# Mutations in a minibinder designed against endoribonuclease YbeY

The target is endoribonuclease YbeY from a Gammaproteobacteria bacterium: MALDPKTEVEPDSYTPHPNNEVWVEFGALTENLDAQQVTAWVEAARASRTGTVCVRFVGEEEGRSLNSRFRKIFDATNVLAFPAHEKGILGDIAICIPTAAQEALNQGKSLTSHLAHLVVHGTLHLCGYDHNMVEEAEKMEAREAQVLRTFGFDDPYNQNG

The starting design is a 63-residue minibinder: RRVRLRSSSLSEEARRALREDPEEGARDLARFLARFGYTVEPSPEEAARALLRGEEVELEVDR

Folding the sequences together gives this model.
């Protein structure tokens, strides 16, 4: 008889917290992944670097194909890292879930281990790591492997096959 | 809030596309970033030129 009231969206417009918060936004359904896992990966990767990080996961509707050439606009890791202008904010990381899932399948690895790699990789970019040069790439990859090992993940760059 | 897109984040293919067809490349870049909720500033064309010069560009995040 009584109508169920609609659940209101809880809008939350925050000024980012000045310490090391990690914000995780799920724009796509991702089973067996929660914000606490992602936060742990970011915190391990950034170590003592300060500033908030926002990690965004996007789905197929937002990734609807426009131009196949478009998918190659950014580097081969398929994680986007956007450093911030502002003090107190380290930056944003964006990951397309369908793309990451296909990559994991193609590489014979679990989606979780691949997402961990992408999040760590993006976080290191926010911290100033780069892989434009061979020496820089080796340092970044070694750091990625070190971080991933603390969670029990294999080195993504030293896999035979 | 506002974040930056570094020129070093672009793949060589993306840089080539921007050089070869700056108008279409700029629009493609803007459309791609919009999928993630980012708007290039001050315009797609100015952003593309800045990226080709090795500069950073500003992105606005709507959410």
């Amino acid at each position: 008889m009584a109508l169920d009231p609609k659940t209101e969206v809880e809008p939350d417009s925050y000024t980012p917290h000045p310490n090391n918060e990690v914000w995780v936004e799920f724009g796509a359904l991702t089973e067996n992944l929660d914000a606490q896992q992602v936060t742990a990966w970011v915190e391990a990767a950034r170590a003592s670097r300060t500033g908030t990080v926002c990690v965004r996961f996007v789905g197929e509707e937002e990734g609807r194909s426009l131009n196949s050439r478009f998918r190659k606009i950014f580097d081969a890791t398929n994680v986007l890292a956007f450093p911030a202008h502002e003090k107190g904010i380290l930056g944003d990381i964006a990951i397309c879930i369908p793309t990451a899932a296909q990559e994991a399948l193609n590489q014979g690895k679990s989606l979780t281990s691949h997402l961990a790699h992408l999040v760590v990789h993006g976080t290191l970019h926010l911290c100033g790591y780069d892989h434009n040069m061979v020496e820089e790439a080796e340092k970044m990859e070694a750091r990625e492997a070190q971080v991933l090992r603390t969670f029990g993940f294999d080195d993504p760059y030293n896999q035979n096959g | 809030r506002r974040v930056r897109l570094r020129s070093s984040s672009l793949s060589e293919e993306a840089r080539r596309a921007l050089r070869e067809d700056p108008e279409e490349g700029a629009r493609d870049l803007a459309r791609f970033l919009a999928r993630f909720g980012y708007t290039v500033e001050p315009s797609p064309e100015e952003a593309a030129r800045a990226l080709l010069r090795g500069e950073e560009v500003e992105l606005e995040v709507d959410r």

The site on YbeY is a hydrophobic sheet surface (Val58, Leu80, Phe82, Ala94), bordered by Arg56 and Asp92 and flanked by a helical segment bearing Arg69, Phe70, Ile73 and Phe74. The binder lays its second helix across this surface, while its first strand hydrogen-bonds to the backbone of target Pro83. All structures here are computer models, and all binding effects are predicted from them, not measured. Each variant is built on the best design so far, the incumbent.

1. Ser9→Leu/Asp28→Leu replaces a loop serine that grazes target Phe74, Asp75 and Ala81, and a second-helix aspartate paired with target Arg69. The change lowers predicted affinity, so the starting design stays. No reliable pose emerges; losing the salt bridge may contribute, but the two mutations cannot be separated.

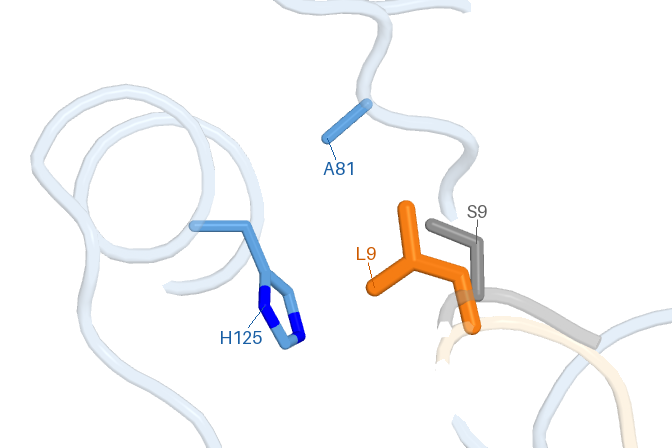
Ser9→Leu overlaid on the earlier pose near target Ala81 and His125, with the old side chain gray, the new one orange and target residues blue. Throughout, dashed lines are the polar contacts of just the one model drawn; the text follows the consensus of the predictions, so the two can differ.

2. Phe36→Asp removes a second-helix ring that rests against target Val58, Leu80 and Ala94. The variant is predicted to be a weaker binder and is dropped. It cannot be placed with confidence, plausibly because burying a carboxylate among nonpolar side chains is costly.

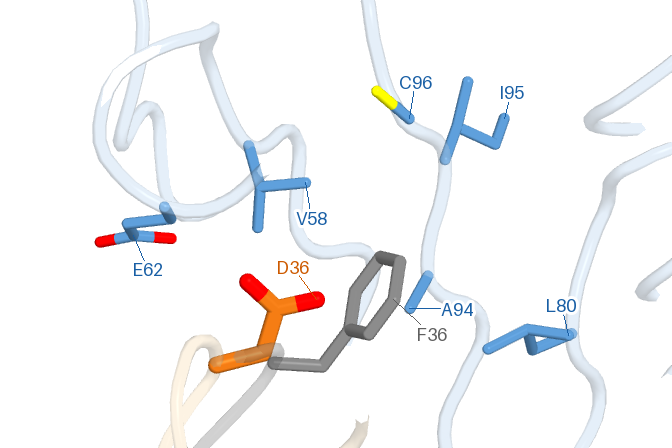
Phe36→Asp overlaid on the earlier pose, with target Val58, Leu80 and Ala94.

3. Arg4→Tyr alters the first-strand residue that pairs with the backbone of target Pro83 and both touches and hydrogen-bonds to His85. The predicted effect is favorable, and Tyr4 is carried forward. The backbone pairing and His85 packing survive, although the His85 hydrogen bond goes, as does binder Val3's contact with target Ala84. An aromatic ring may simply fit better against the imidazole.

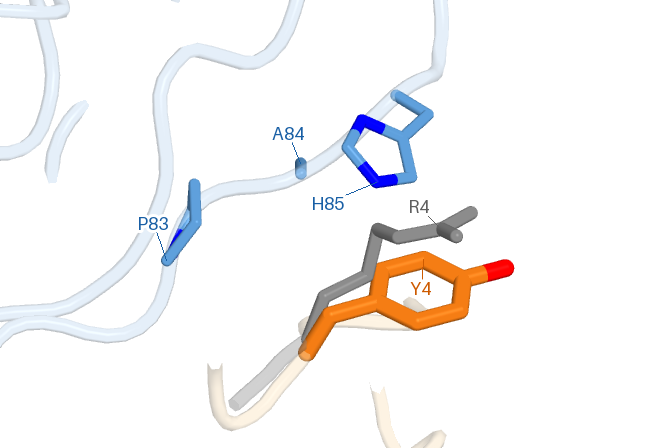
Arg4→Tyr beside target Pro83, Ala84 and His85.

4. Tyr4→Arg/Phe36→Glu restores the arginine beside target His85 and replaces the ring contacting target Val58, Leu80, Ala94 and Cys96. The bottom line is much poorer predicted binding, and the incumbent stands. There is no dependable pose, but the variant probably pays both for undoing the last gain and for putting charge into a hydrophobic pocket.

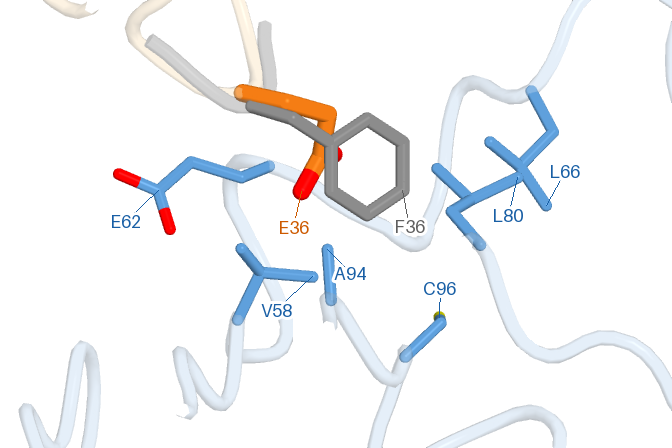
Phe36→Glu overlaid on the earlier pose, among target Val58, Leu80, Ala94 and Cys96.

5. Ser11→Glu changes a loop residue hydrogen-bonded to the backbone of target Lys72 and Ile73. It sharply decreases computed affinity and is discarded. The binding geometry is uncertain; I suspect a long, charged side chain cannot sit so close to the target's main chain.

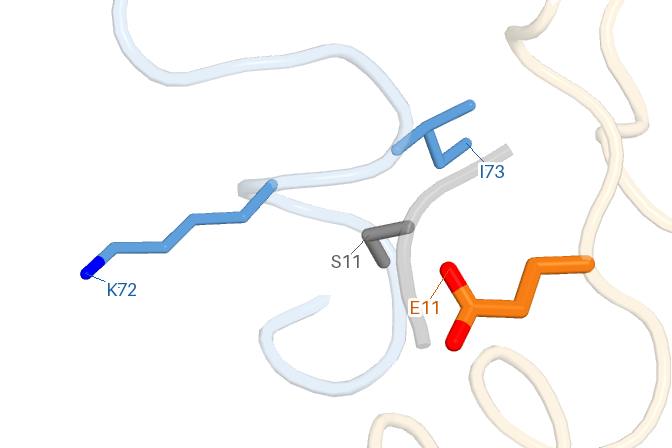
Ser11→Glu overlaid on the earlier pose, beside target Lys72 and Ile73.

6. Arg35→Ala/Tyr38→Phe trims a second-helix arginine that brushes target Glu62 and Leu66, and alters a loop tyrosine that lies on target Phe82 and hydrogen-bonds to Asp92. This is modelled as a stronger binder and becomes the incumbent. Ala35 settles against target Leu66, while Phe38 contacts target Arg56, Phe82 and Asp92 without the hydrogen bond. Closer nonpolar packing may be responsible, though neither mutation can be credited alone.

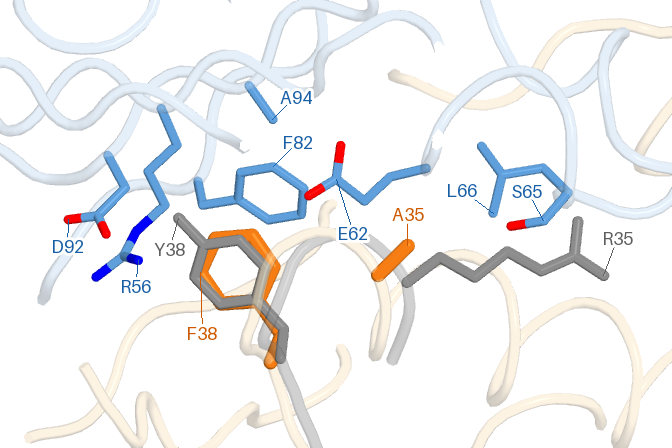
Arg35→Ala/Tyr38→Phe with target Arg56, Glu62, Leu66, Phe82 and Asp92.

7. Ala35→Asp/Phe36→Tyr changes the alanine on target Leu66 and the ring against target Val58, Ala94, Ile95 and Cys96. The prediction is strongly unfavorable, and neither is kept. No convincing complex forms in the model, perhaps because both add polar groups to a face that meets hydrophobic surface.

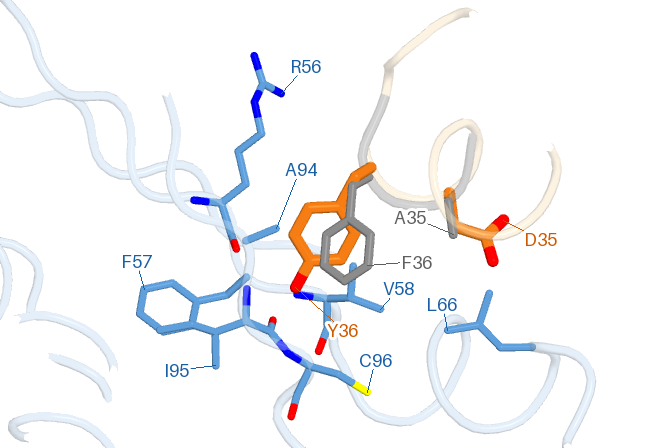
Ala35→Asp/Phe36→Tyr overlaid on the earlier pose, with target Val58, Leu66, Ala94 and Cys96.

8. Glu13→Leu/Leu33→Glu swaps a first-helix glutamate touching target Lys72 and a second-helix leucine touching target Phe82. The upshot is far poorer expected binding, so the incumbent remains. Without a trustworthy pose, charge beside the Phe82 ring is my main suspect, but Leu13 may share the blame.

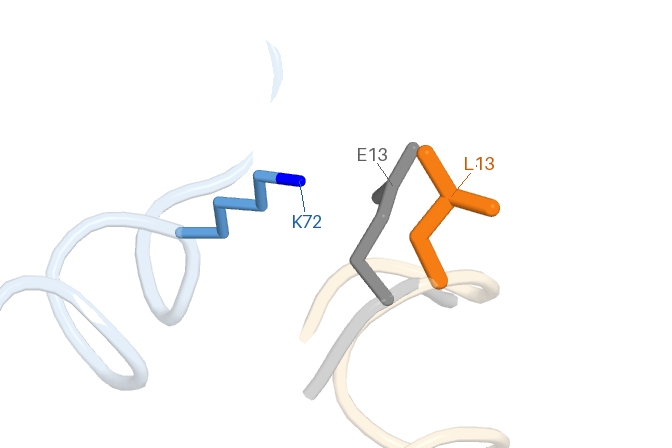
Glu13→Leu overlaid on the earlier pose, near target Lys72.

9. Arg6→Trp/Phe38→Trp replaces two loop residues, one against target Pro83 and the other against target Arg56, Phe82 and Asp92. The pair greatly reduces predicted affinity and is set aside. The new contacts are uncertain; an indole may be too bulky at either position.

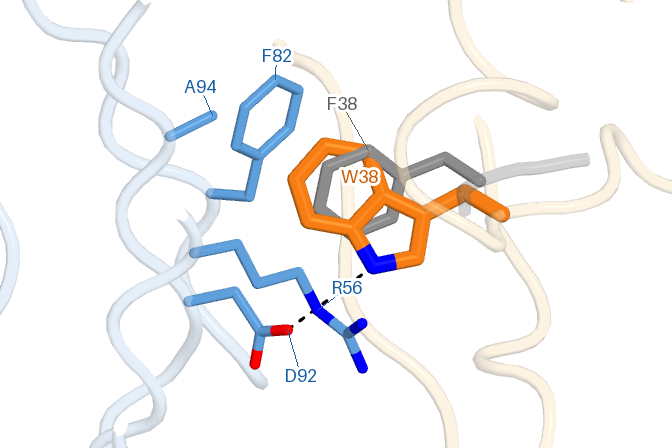
Phe38→Trp with target Arg56, Phe82, Asp92 and Ala94.

10. Phe36→Tyr, now alone, adds a hydroxyl to the ring that meets target Val58, Ala94, Ile95 and Cys96. The variant is a weaker binder in the prediction, so Phe36 stays. Tyrosine reaches target Val58, Leu80 and Ala94 but loses Ile95 and Cys96, suggesting that the pocket accommodates the hydroxyl poorly. The larger loss in variant 7 implies that Asp35 added its own penalty.

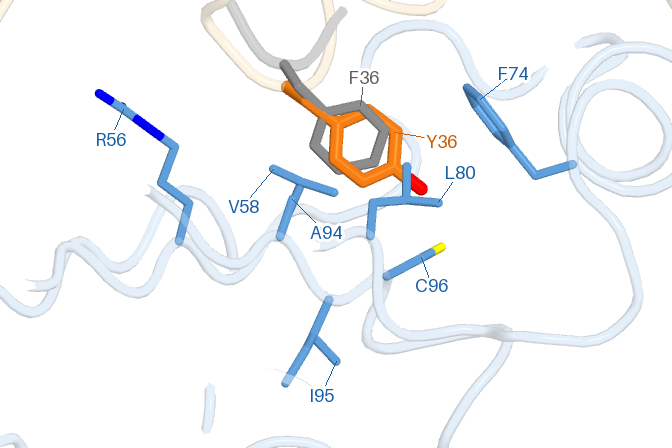
Phe36→Tyr among target Val58, Leu80, Ala94, Ile95 and Cys96.

11. Arg2→Lys/Ser11→Pro changes a first-strand residue that skims target Ala84 and the serine bonded to the backbone of target Lys72 and Ile73. The computed effect is strongly favorable, and both are carried forward. Pro11 gives up those hydrogen bonds and leans on target Ile73. Binder Glu13 also reaches Ile73, Glu20 pairs with target Arg69, and Phe36 gains target Phe74. In exchange, binder Arg6, Ala14 and Phe36 lose target Pro83, Ile73 and Ile95, respectively. Proline may stiffen the loop and reseat the first helix, although its contribution is not isolated from that of Lys2.

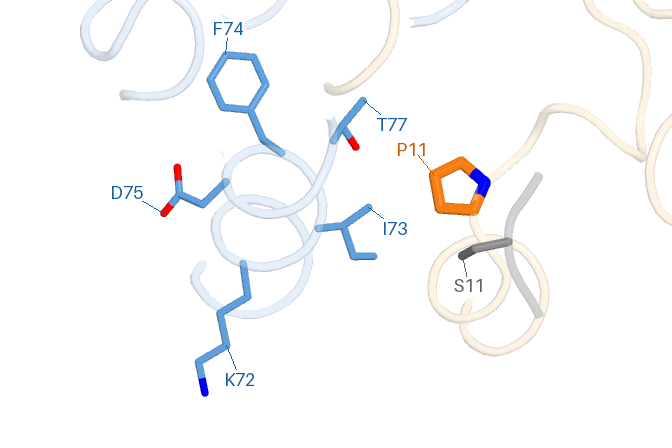
Ser11→Pro beside target Lys72, Ile73 and Phe74.

12. Glu13→Ser shortens the side chain now resting on target Ile73. The result is poorer predicted binding, and Glu13 is retained. Serine hardly reaches Ile73, binder Ala14 leaves target Phe70, and Glu20's salt bridge to target Arg69 disappears. Glutamate's length and greater helix propensity may help position this helix.

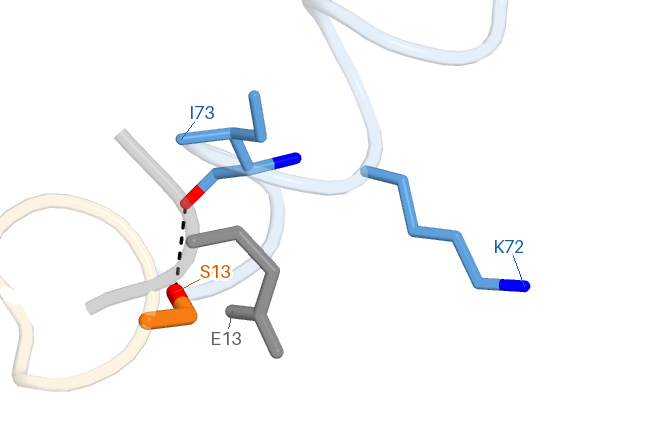
Glu13→Ser near target Lys72 and Ile73.

13. Arg16→Gly removes a first-helix side chain in marginal contact with target Arg69. The change increases modelled affinity and joins the incumbent. Glycine is equally peripheral, while binder Leu29 gains target Phe70 and Leu33 loses target Phe82. Relief of repulsion between the arginines is possible, but the contacts offer no clear explanation.

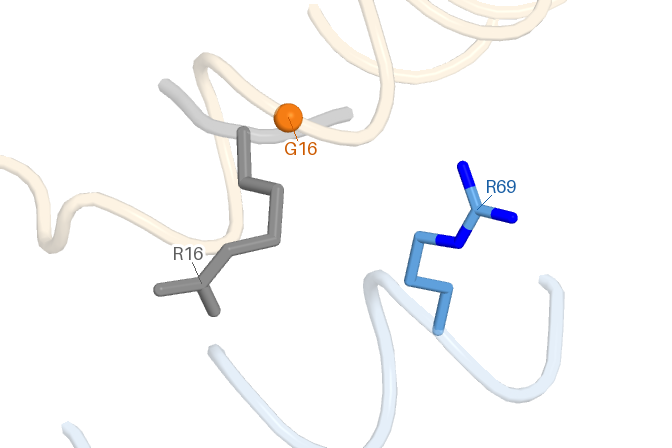
Arg16→Gly near target Arg69.

14. Arg63→Tyr replaces the binder's last residue, which lies against target Trp23 and forms a salt bridge with Glu25. The variant is predicted to bind about equally well, and the incumbent stays. Tyrosine finds no consistent partner, so these terminal contacts probably contribute little.

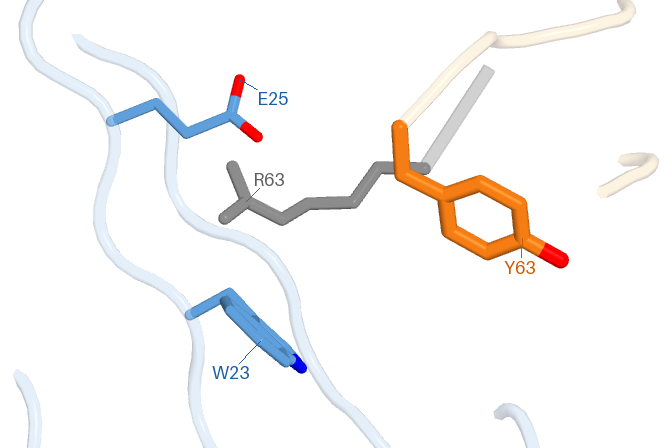
Arg63→Tyr with target Trp23 and Glu25.

15. Ala17→Val/Phe36→Leu enlarges a first-helix residue touching target Arg69 and Phe70, and shrinks the one surrounded by target Val58, Phe74, Leu80, Ala94 and Cys96. The prediction is strongly unfavorable, and both are dropped. Val17 keeps its neighbors, whereas Leu36 retains only Val58 and loses the backbone hydrogen bond to target Arg56. An underfilled pocket is the likeliest cause, though contacts also shift elsewhere and Val17 is not tested alone.

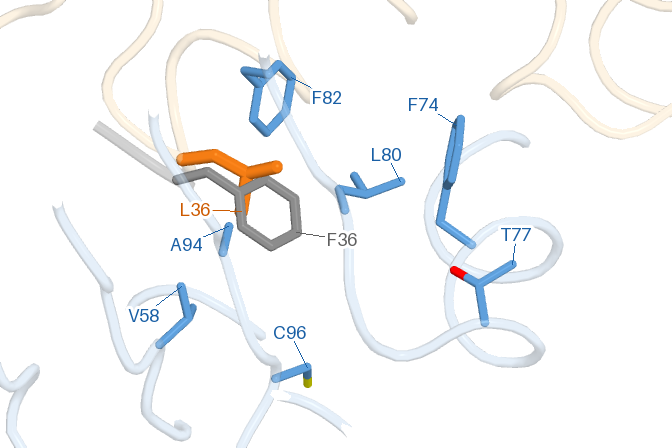
Phe36→Leu among target Val58, Phe74, Leu80, Ala94 and Cys96.

16. Arg6→His/Phe38→Tyr changes an arginine now paired with target Asp130 and the ring against target Phe82 and Asp92. The bottom line is much poorer computed binding, leaving the incumbent in place. His6 makes no stable contact, while Tyr38 hydrogen-bonds to target Arg56 and Asp92. Those bonds may fail to repay the lost salt bridge and binder Leu29's departure from target Phe70, but either mutation could be responsible.

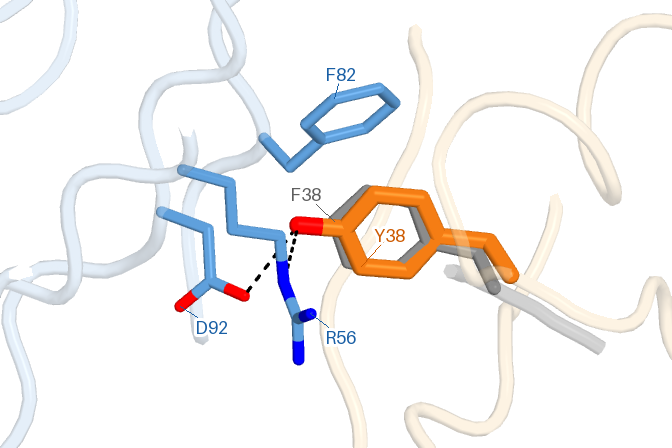
Phe38→Tyr with target Arg56, Phe82 and Asp92.

The best design overall is variant 13, which carries Arg2→Lys/Arg4→Tyr/Ser11→Pro/Arg16→Gly/Arg35→Ala/Tyr38→Phe. Its interface is modelled with confidence, and it is predicted to bind far better than the starting design.

Its sequence is: RKVYLRSSSLPEEARGALREDPEEGARDLARFLAAFGFTVEPSPEEAARALLRGEEVELEVDR

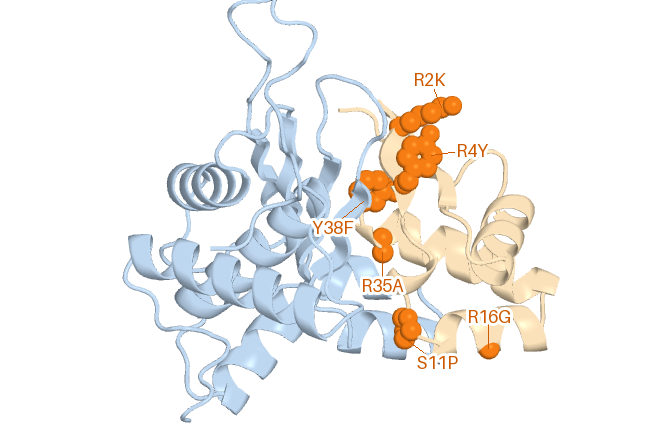
The final complex, with the target pale blue, the binder pale orange and side chains that differ from the start as orange spheres.

Against YbeY, the predictions most consistently favor phenylalanine at binder position 36, filling the pocket of target Val58, Phe74, Leu80, Ala94 and Cys96. Around it, the best model has Phe32 against target Leu66, Phe70, Ile73 and Phe74, and clusters Val3, Leu5, Phe38 and Leu59 on target Phe82. Tyrosine is preferred to arginine at position 4, against target His85, and glutamate to serine at 13, against target Ile73. Glycine is preferred to arginine at 16, near target Arg69. Proline at 11, alanine at 35 and phenylalanine at 38 are also favored, though each arrives with a second mutation.

The predictions argue against charge or a hydroxyl at 36. Less certainly, because the evidence comes from paired mutations, they disfavor leucine there, acids at 33 and 35, tryptophan at 38 and replacing Arg6. They also disfavor glutamate at 11. Overall, they favor snug nonpolar packing at the center of the interface, with charged residues kept to the rim, facing target Arg69, Asp92 and Asp130.